The starting design is a 66-residue minibinder that lays two helices against a transcriptional regulator from Bacillaceae, possibly a single domain of that protein.

Target sequence: MFFINLDKQERKKLIKIIEKHLKNYNNYKVAAINIKEQIERLLPTQRSTESTKMDYPTDSFKKLENELAEVEVLMESIERAVAELSPVEKEFIKYRYFNNWSINKSAMEIGYNDKALFTIRNQAMDKLIISMGGLMFTELPEETRKIN

Starting binder: GLTADEEDELRKKARAIQFESAALWNRAVQYQMQGGEIPENKRIVAAIFDKLYALEKEYHETKALL

Structure prediction before any mutation:
């Protein structure tokens, strides 16, 4: 059994943070697309590969780059963590968090009863604590808060 | 309020704190997996968690200025 130096309350808090990020994964994806489109509108035309130079950094460009970096860190962290899950754990994360289905609908789609689903959730969270624990105090990006 | 340059520096600082925290977390996990009951590893993990809690405070102080 793997142990991290966390008490029960700290573990519970970390799981809530992980769940919050998982529930927002699709919002992060939409935000990244929107930010990239805004950045493209600020750049010179793409008709010449040599015309990507900027005379000056703009305040809007710096803001958009920071927002994109924040969102991309979260997306990449989630994607790496989910990639290490078992197939049934991936399906559970997808249905419960990425699709925002109820526990009952998720259980029906996977074909498991509540006890089996609870076991799958706990196994997934034990793995995600290891792979995503470094996000323990990261807040939702401002761009995704506006979407919600 | 903040100027654009001030906001940029604070956001970069917050991201740097997050990257440092993720690295420390991964190092703590490595020590625990190698032998979490070994006294030297327990001491090292405890020291890493002290740093993580200090970084949490610094992160929130930085974000509060935004």
């Amino acid at each position: 059994m793997f142990f991290i130096n966390l008490d029960k309350q700290e573990r519970k808090k970390l799981i809530k943070i992980i769940e919050k990020h998982l529930k927002n994964y699709n919002n992060y994806k939409v935000a990244a697309i929107n930010i990239k489109e805004q950045i493209e509108r600020l750049l010179p035309t793409q008709r010449s590969t040599e015309s990507t130079k900027m005379d000056y950094p703009t305040d809007s460009f710096k803001k958009l780059e920071n927002e994109l970096a924040e969102v991309e860190v979260l997306m990449e962290s989630i994607e790496r963590a989910v990639a290490e899950l078992s197939p049934v754990e991936k399906e559970f994360i997808k249905y419960r968090y990425f699709n925002n289905w109820s526990i009952n609908k998720s259980a029906m789609e996977i074909g498991y009863n509540d006890k089996a689903l609870f076991t799958i959730r706990n196994q997934a969270m034990d793995k995600l604590i290891i792979s995503m624990g470094g996000l323990m105090f990261t807040e939702l990006p401002e761009e995704t808060r506006k979407i919600n | 309020g903040l100027t654009a340059d001030e906001e940029d520096e604070l956001r970069k600082k917050a991201r740097a704190i997050q990257f440092e925290s993720a690295a420390l977390w991964n190092r703590a996990v490595q020590y625990q997996m190698q032998g979490g009951e070994i006294p030297e590893n327990k001491r090292i993990v405890a020291a890493i968690f002290d740093k993580l809690y200090a970084l949490e405070k610094e992160y929130h102080e930085t974000k509060a200025l935004l």

Early in binder helix 1, Asp5, Asp8, Arg11 and Arg15 meet a polar stretch of the target around Lys62, Asn66 and Glu70. Further along, binder Trp25 settles among target Ile4, Leu14, Ile129, Gly133, Gly134 and Met136. From helix 2, Phe49 covers target residues 4 to 6, while Glu56 and Tyr59 lean on target Phe137.

All structures and binding effects here are computed, so they are plausible estimates rather than measurements. Each candidate makes replacements in the reference, the best binder up to that point.

## Lys51→Glu

Binder Lys51, in helix 2, has no lasting contact with the target. Reversing its charge leaves predicted binding about the same, and the replacement is dropped. Glutamate finds no partner either, which probably explains the indifference.

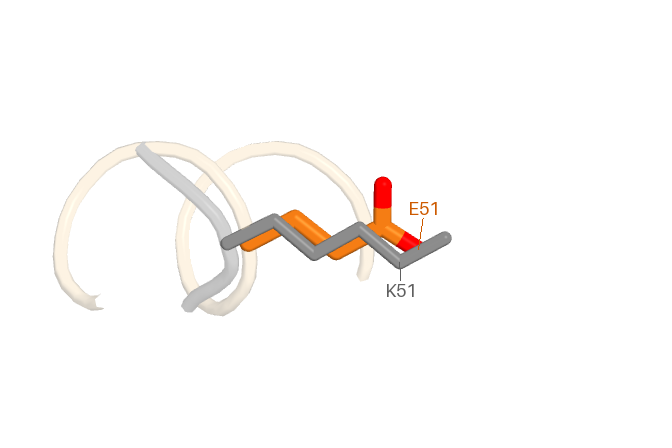
Lys51→Glu, with no target residue near enough to draw; close-ups show old side chains gray, new ones orange and target residues blue. Here and below, any dashes link polar atoms that lie close in one sampled model; the discussion ignores those that don't recur across predictions.

## Phe49→Met

The ring of binder Phe49 rests against target Ile4, Asn5 and Leu6. With methionine, the modelled interaction is essentially unchanged, so Phe49 stays. Methionine keeps none of these contacts steadily, suggesting that they contribute little.

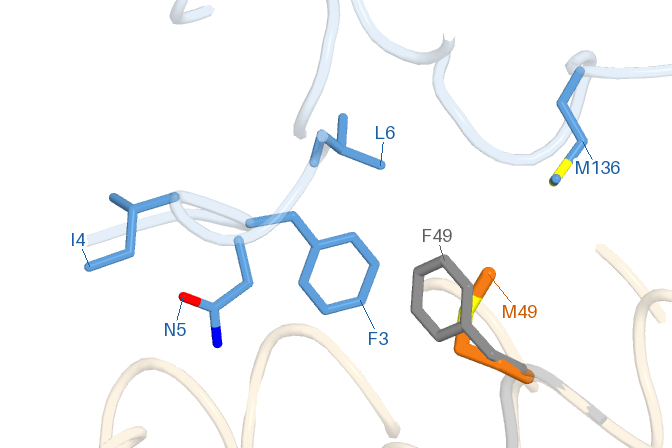
Phe49→Met beside target Phe3, Ile4, Asn5, Leu6 and Met136.

## Leu52→Ile

Binder Leu52 only grazes target Phe137. Its isomer is predicted to bind about equally well and is not kept. Isoleucine brushes target Met136 and Phe137, apparently trading one marginal hydrophobic contact for another.

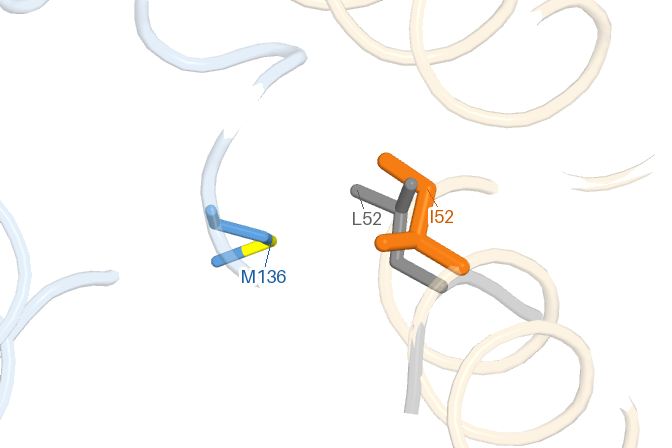
Leu52→Ile beside target Met136.

## Gln32→Ser, Tyr53→Gln and Leu55→Val

Binder Gln32 lies against target Phe3 and Ile4 and hydrogen-bonds to the Phe3 backbone. Binder Tyr53 hydrogen-bonds to target Glu10, and Leu55 skims target Phe137. The modelled interaction holds level, and the reference stands.

Ser32 touches target Phe2, Gln53 has no steady partner, and Val55 remains marginal. Elsewhere, binder Ser21 gains a hydrogen bond to the target Gly134 backbone, while Arg11 loses its salt bridge to target Glu142. Gains and losses may cancel.

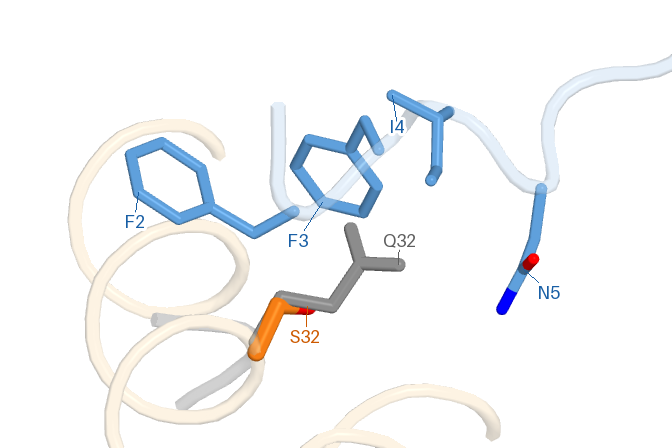
Gln32→Ser with target Phe2, Phe3, Ile4 and Asn5.

## Ala22→Thr

Binder Ala22, in helix 1, just reaches target Gly134. Threonine is predicted to boost binding, and this candidate becomes the reference. Thr22 is no more engaged than alanine, but binder Ser21 now hydrogen-bonds to the target Gly134 backbone and binder Val45 meets target Phe3. The benefit may be indirect.

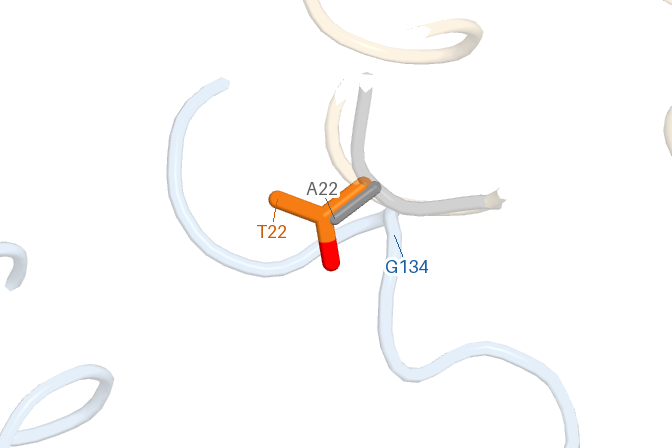
Ala22→Thr beside target Gly134.

## Ser21→Gly

Besides bonding to the target Gly134 backbone, binder Ser21 rests on target Phe137. With glycine the modelled interaction gets weaker, so serine stays. The hydrogen bond disappears, Phe137 is scarcely touched, and binder Phe49 leaves target Asn5. Losing the hydroxyl is a likely cause, and glycine may also loosen the helix.

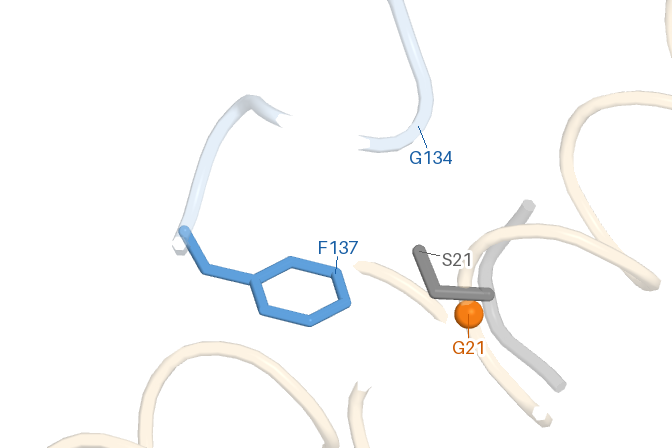
Ser21→Gly with target Gly134 and Phe137.

## Ser21→Arg

The same serine, next to target Gly134 and Phe137, now becomes long and positively charged. This is predicted to diminish binding sharply and is discarded. No reliable bound arrangement emerges, so the new contacts are unknown. Together with the glycine result, this suggests a tight space suited to a small hydrogen-bonding group.

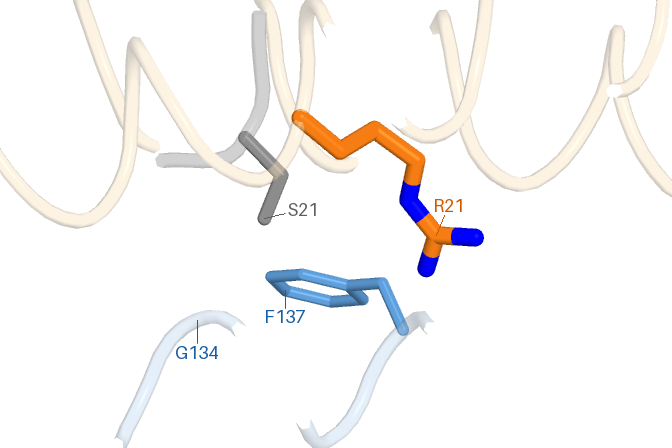
Ser21→Arg with target Gly134 and Phe137.

## Arg11→Tyr, Ile17→Tyr and Trp25→Lys

Binder Arg11 touches target Asn66 and forms salt bridges with Glu70 and Glu142, while binder Ile17 grazes target Phe137. Binder Trp25 nestles among target Phe3, Leu14, Ile129, Gly133, Gly134 and Met136, hydrogen-bonding to the backbone at Ile129 and Ile130.

The modelled interaction gets much weaker, and the reference is retained. The candidate cannot be placed on the target with confidence. Lysine in the tryptophan's largely nonpolar site is a plausible cause, as are the lost salt bridges, but the replacements cannot be judged separately.

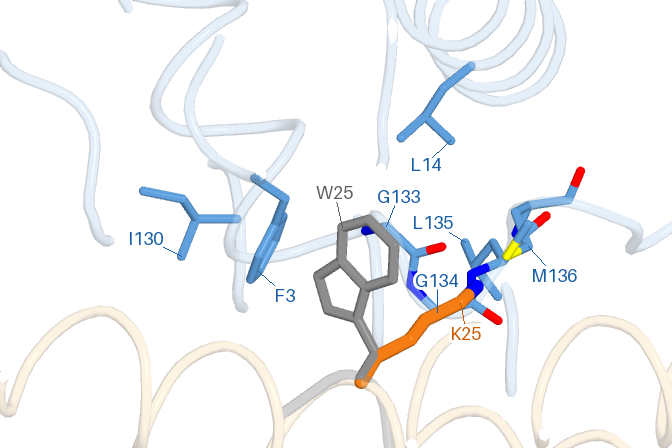
Trp25→Lys, overlaid on the reference's pose, with target residues including Phe3, Leu14, Ile130 and Gly134.

## Ala28→Asp

Binder Ala28 sits against target Phe3. Aspartate is predicted to boost binding greatly and joins Thr22 in the reference. It only brushes target Ile4, but the binder shifts position. Its Arg15 gains a salt bridge to target Glu70, and Thr22 a hydrogen bond to the target Leu135 backbone. Binder Trp25 trades target Phe3 and Met136 for Ile4, and binder Ser21 leaves target Phe137. The new seating probably matters more than the aspartate's own contact.

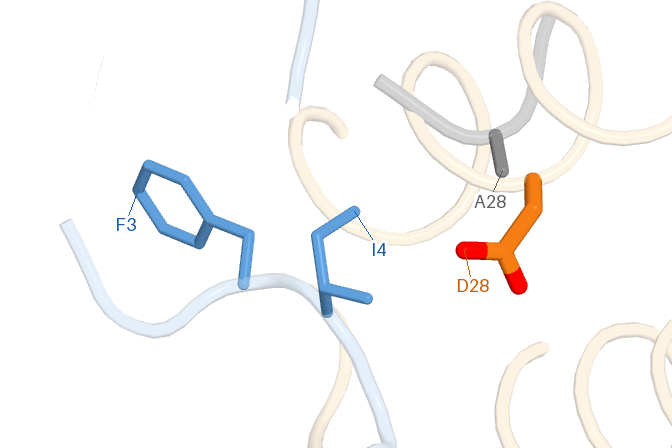
Ala28→Asp beside target Phe3 and Ile4.

## Lys57→Leu

Binder Lys57 makes only glancing contact with target Glu142. Leucine makes the modelled interaction far weaker and is rejected. The binder's placement becomes uncertain. Positive charge may help near this acidic residue, but so faint a contact does not explain the size of the loss.

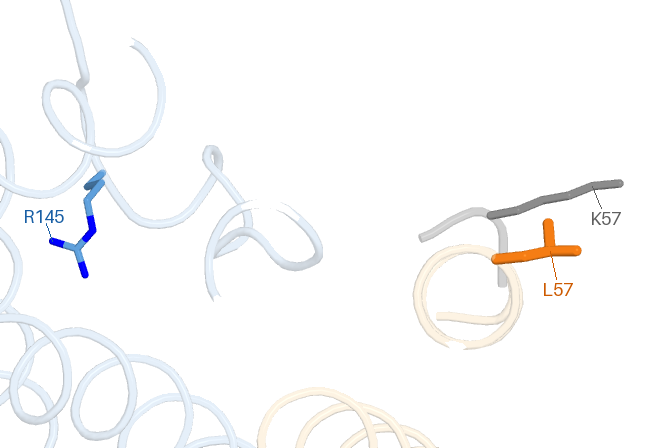
Lys57→Leu near target Arg145.

## Glu56→Lys

Binder Glu56 lies against target Phe137 and Arg145, forming a salt bridge with the latter. The modelled interaction gets stronger with the charge reversed, and Lys56 is carried forward.

Lysine runs along target Phe137, Thr138 and Leu140 and hydrogen-bonds to Thr144 and the Pro141 backbone. Binder Tyr53 gains packing against target Glu10, though Trp25 loses target Ile4 and Leu6. A long nonpolar stem ending in a hydrogen-bond donor seems to suit this loop better than the old ion pair.

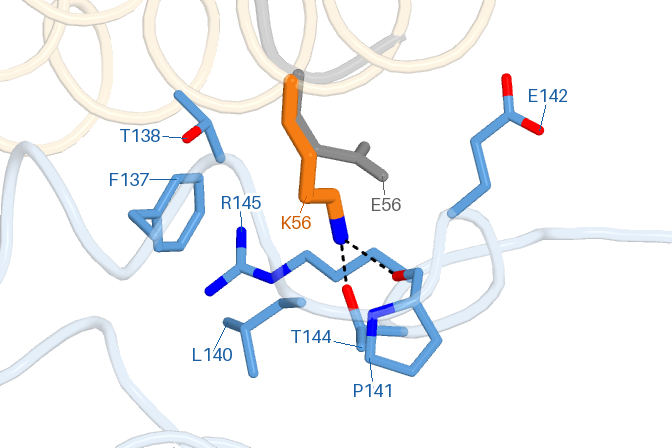
Glu56→Lys with target residues including Phe137, Leu140, Pro141, Thr144 and Arg145.

## Glu20→Ala

Binder Glu20, in helix 1, has no persistent target partner. Predicted binding diminishes steeply with alanine, so glutamate remains. No dependable model of the complex results, and the contacts offer no explanation.

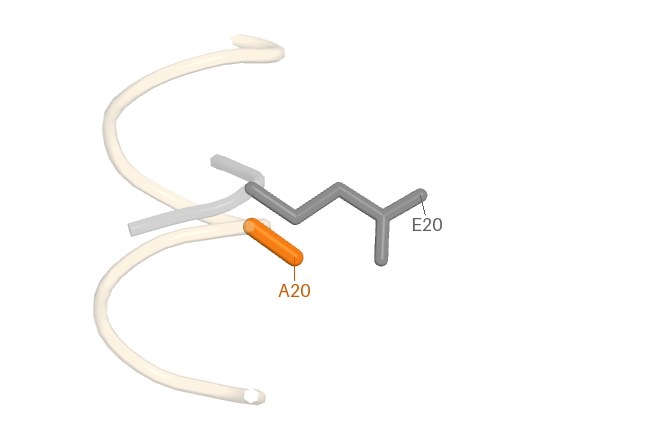
Glu20→Ala, with no target residue close enough to show.

## Gln18→Leu

Binder Gln18 leans on target Leu135 and Thr138. Leucine makes no appreciable difference to predicted binding and is not adopted. It touches the same residues, so bulk may matter more than polarity here. Binder Gln32 gains a hydrogen bond to the target Phe3 backbone as Thr22 loses its bond to target Leu135.

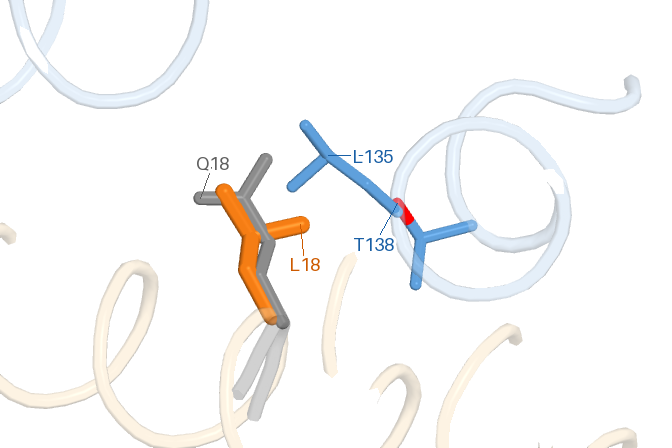
Gln18→Leu with target Leu135 and Thr138.

## His60→Tyr

Binder His60 hydrogen-bonds to the target backbone at Thr138 and Leu140 and touches Glu142. The modelled interaction is comparable with tyrosine, and histidine stays. Tyr60 lies against target Glu139 and Leu140 and bonds to their backbone, while binder Gln18 loses target Thr138. Either polar ring appears able to serve this loop.

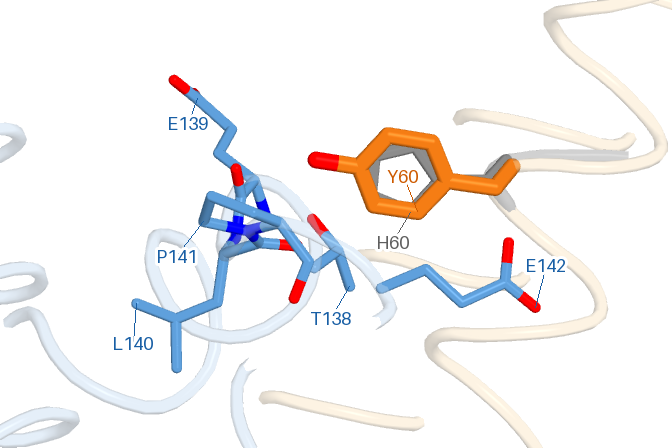
His60→Tyr alongside target Thr138 through Glu142.

## Glu9→Arg, Thr22→Ala and Asp28→Ala

Binder Glu9 has no stable target contact, Thr22 hydrogen-bonds to the target Leu135 backbone, and Asp28 now rests on target Phe3. Together the replacements are predicted to boost binding, giving a new reference.

Ala22 fits against target Leu135, and Ala28 keeps target Phe3. Binder Val45 also meets that ring, while Gln18 leaves target Leu135. Arg9 has no steady partner but might improve longer-range electrostatics. No single replacement can be credited. Two undo earlier gains, which suggests that a residue's value depends on the surrounding design.

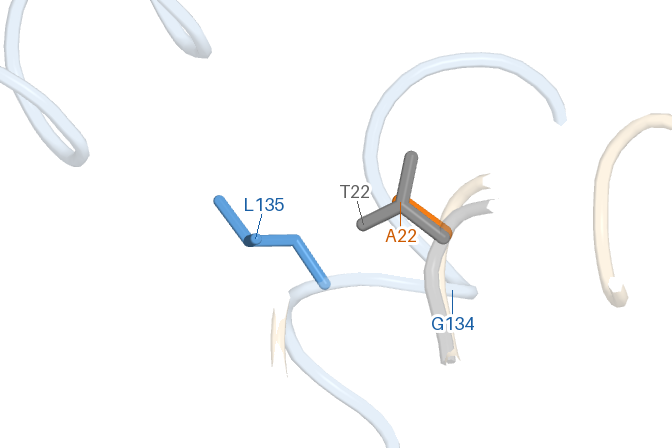
Thr22→Ala beside target Gly134 and Leu135.

## Arg15→Gln

Binder Arg15 hydrogen-bonds to target Asn66, lies across Ala69 and Glu70, and pairs with the Glu70 charge. Predicted binding hardly moves with glutamine, and arginine is retained. Gln15 merely skims target Ala69, Glu70 and Val73. The salt bridge may be worth little, as is common when water competes for the charges.

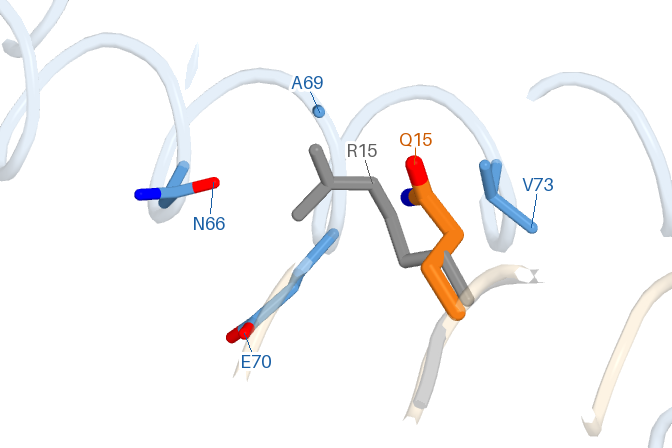
Arg15→Gln with target Asn66, Ala69, Glu70 and Val73.

## The resulting design

The best design overall is the candidate combining Glu9→Arg, Thr22→Ala and Asp28→Ala: GLTADEEDRLRKKARAIQFESAALWNRAVQYQMQGGEIPENKRIVAAIFDKLYALKKEYHETKALL

With positions 22 and 28 back to alanine, it differs from the start only by Glu9→Arg and Glu56→Lys. Its interface is confidently modelled, and its predicted binding is far stronger than that of the starting design.

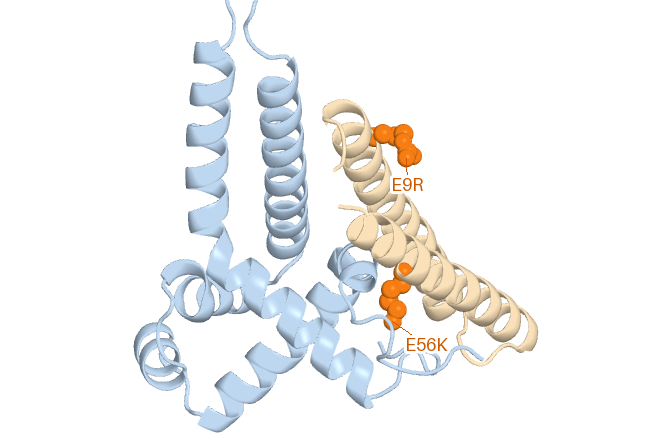
The final complex, with the target pale blue, the binder pale orange and side chains that differ from the start as orange spheres.

## What the target wants

In binder helix 1, the predictions favor a small hydrogen-bonding residue at position 21, facing the target Gly134 backbone. Beside it, the large aromatic Trp25 appears to anchor the binder around target Ile129 to Gly134, although it is never replaced alone. Alanines at 22 and 28 fit against target Leu135 and Phe3, with threonine and aspartate favored in earlier backgrounds. Binder Asp5 and Arg11 complement the charges of target Lys62 and Glu70, but their individual worth is untested.

In helix 2, the predictions favor lysine over glutamate at 56, reaching from target Phe137 into the following loop, and accept histidine or tyrosine at 60. Binder positions 15, 18, 49, 51 and 52 tolerate the replacements tried.

The computed results argue against glycine or arginine at 21, and against the combination of Tyr11, Tyr17 and Lys25. They also favor keeping the binder's charged Glu20 and Lys57 over the nonpolar replacements tried, however little those residues touch the target.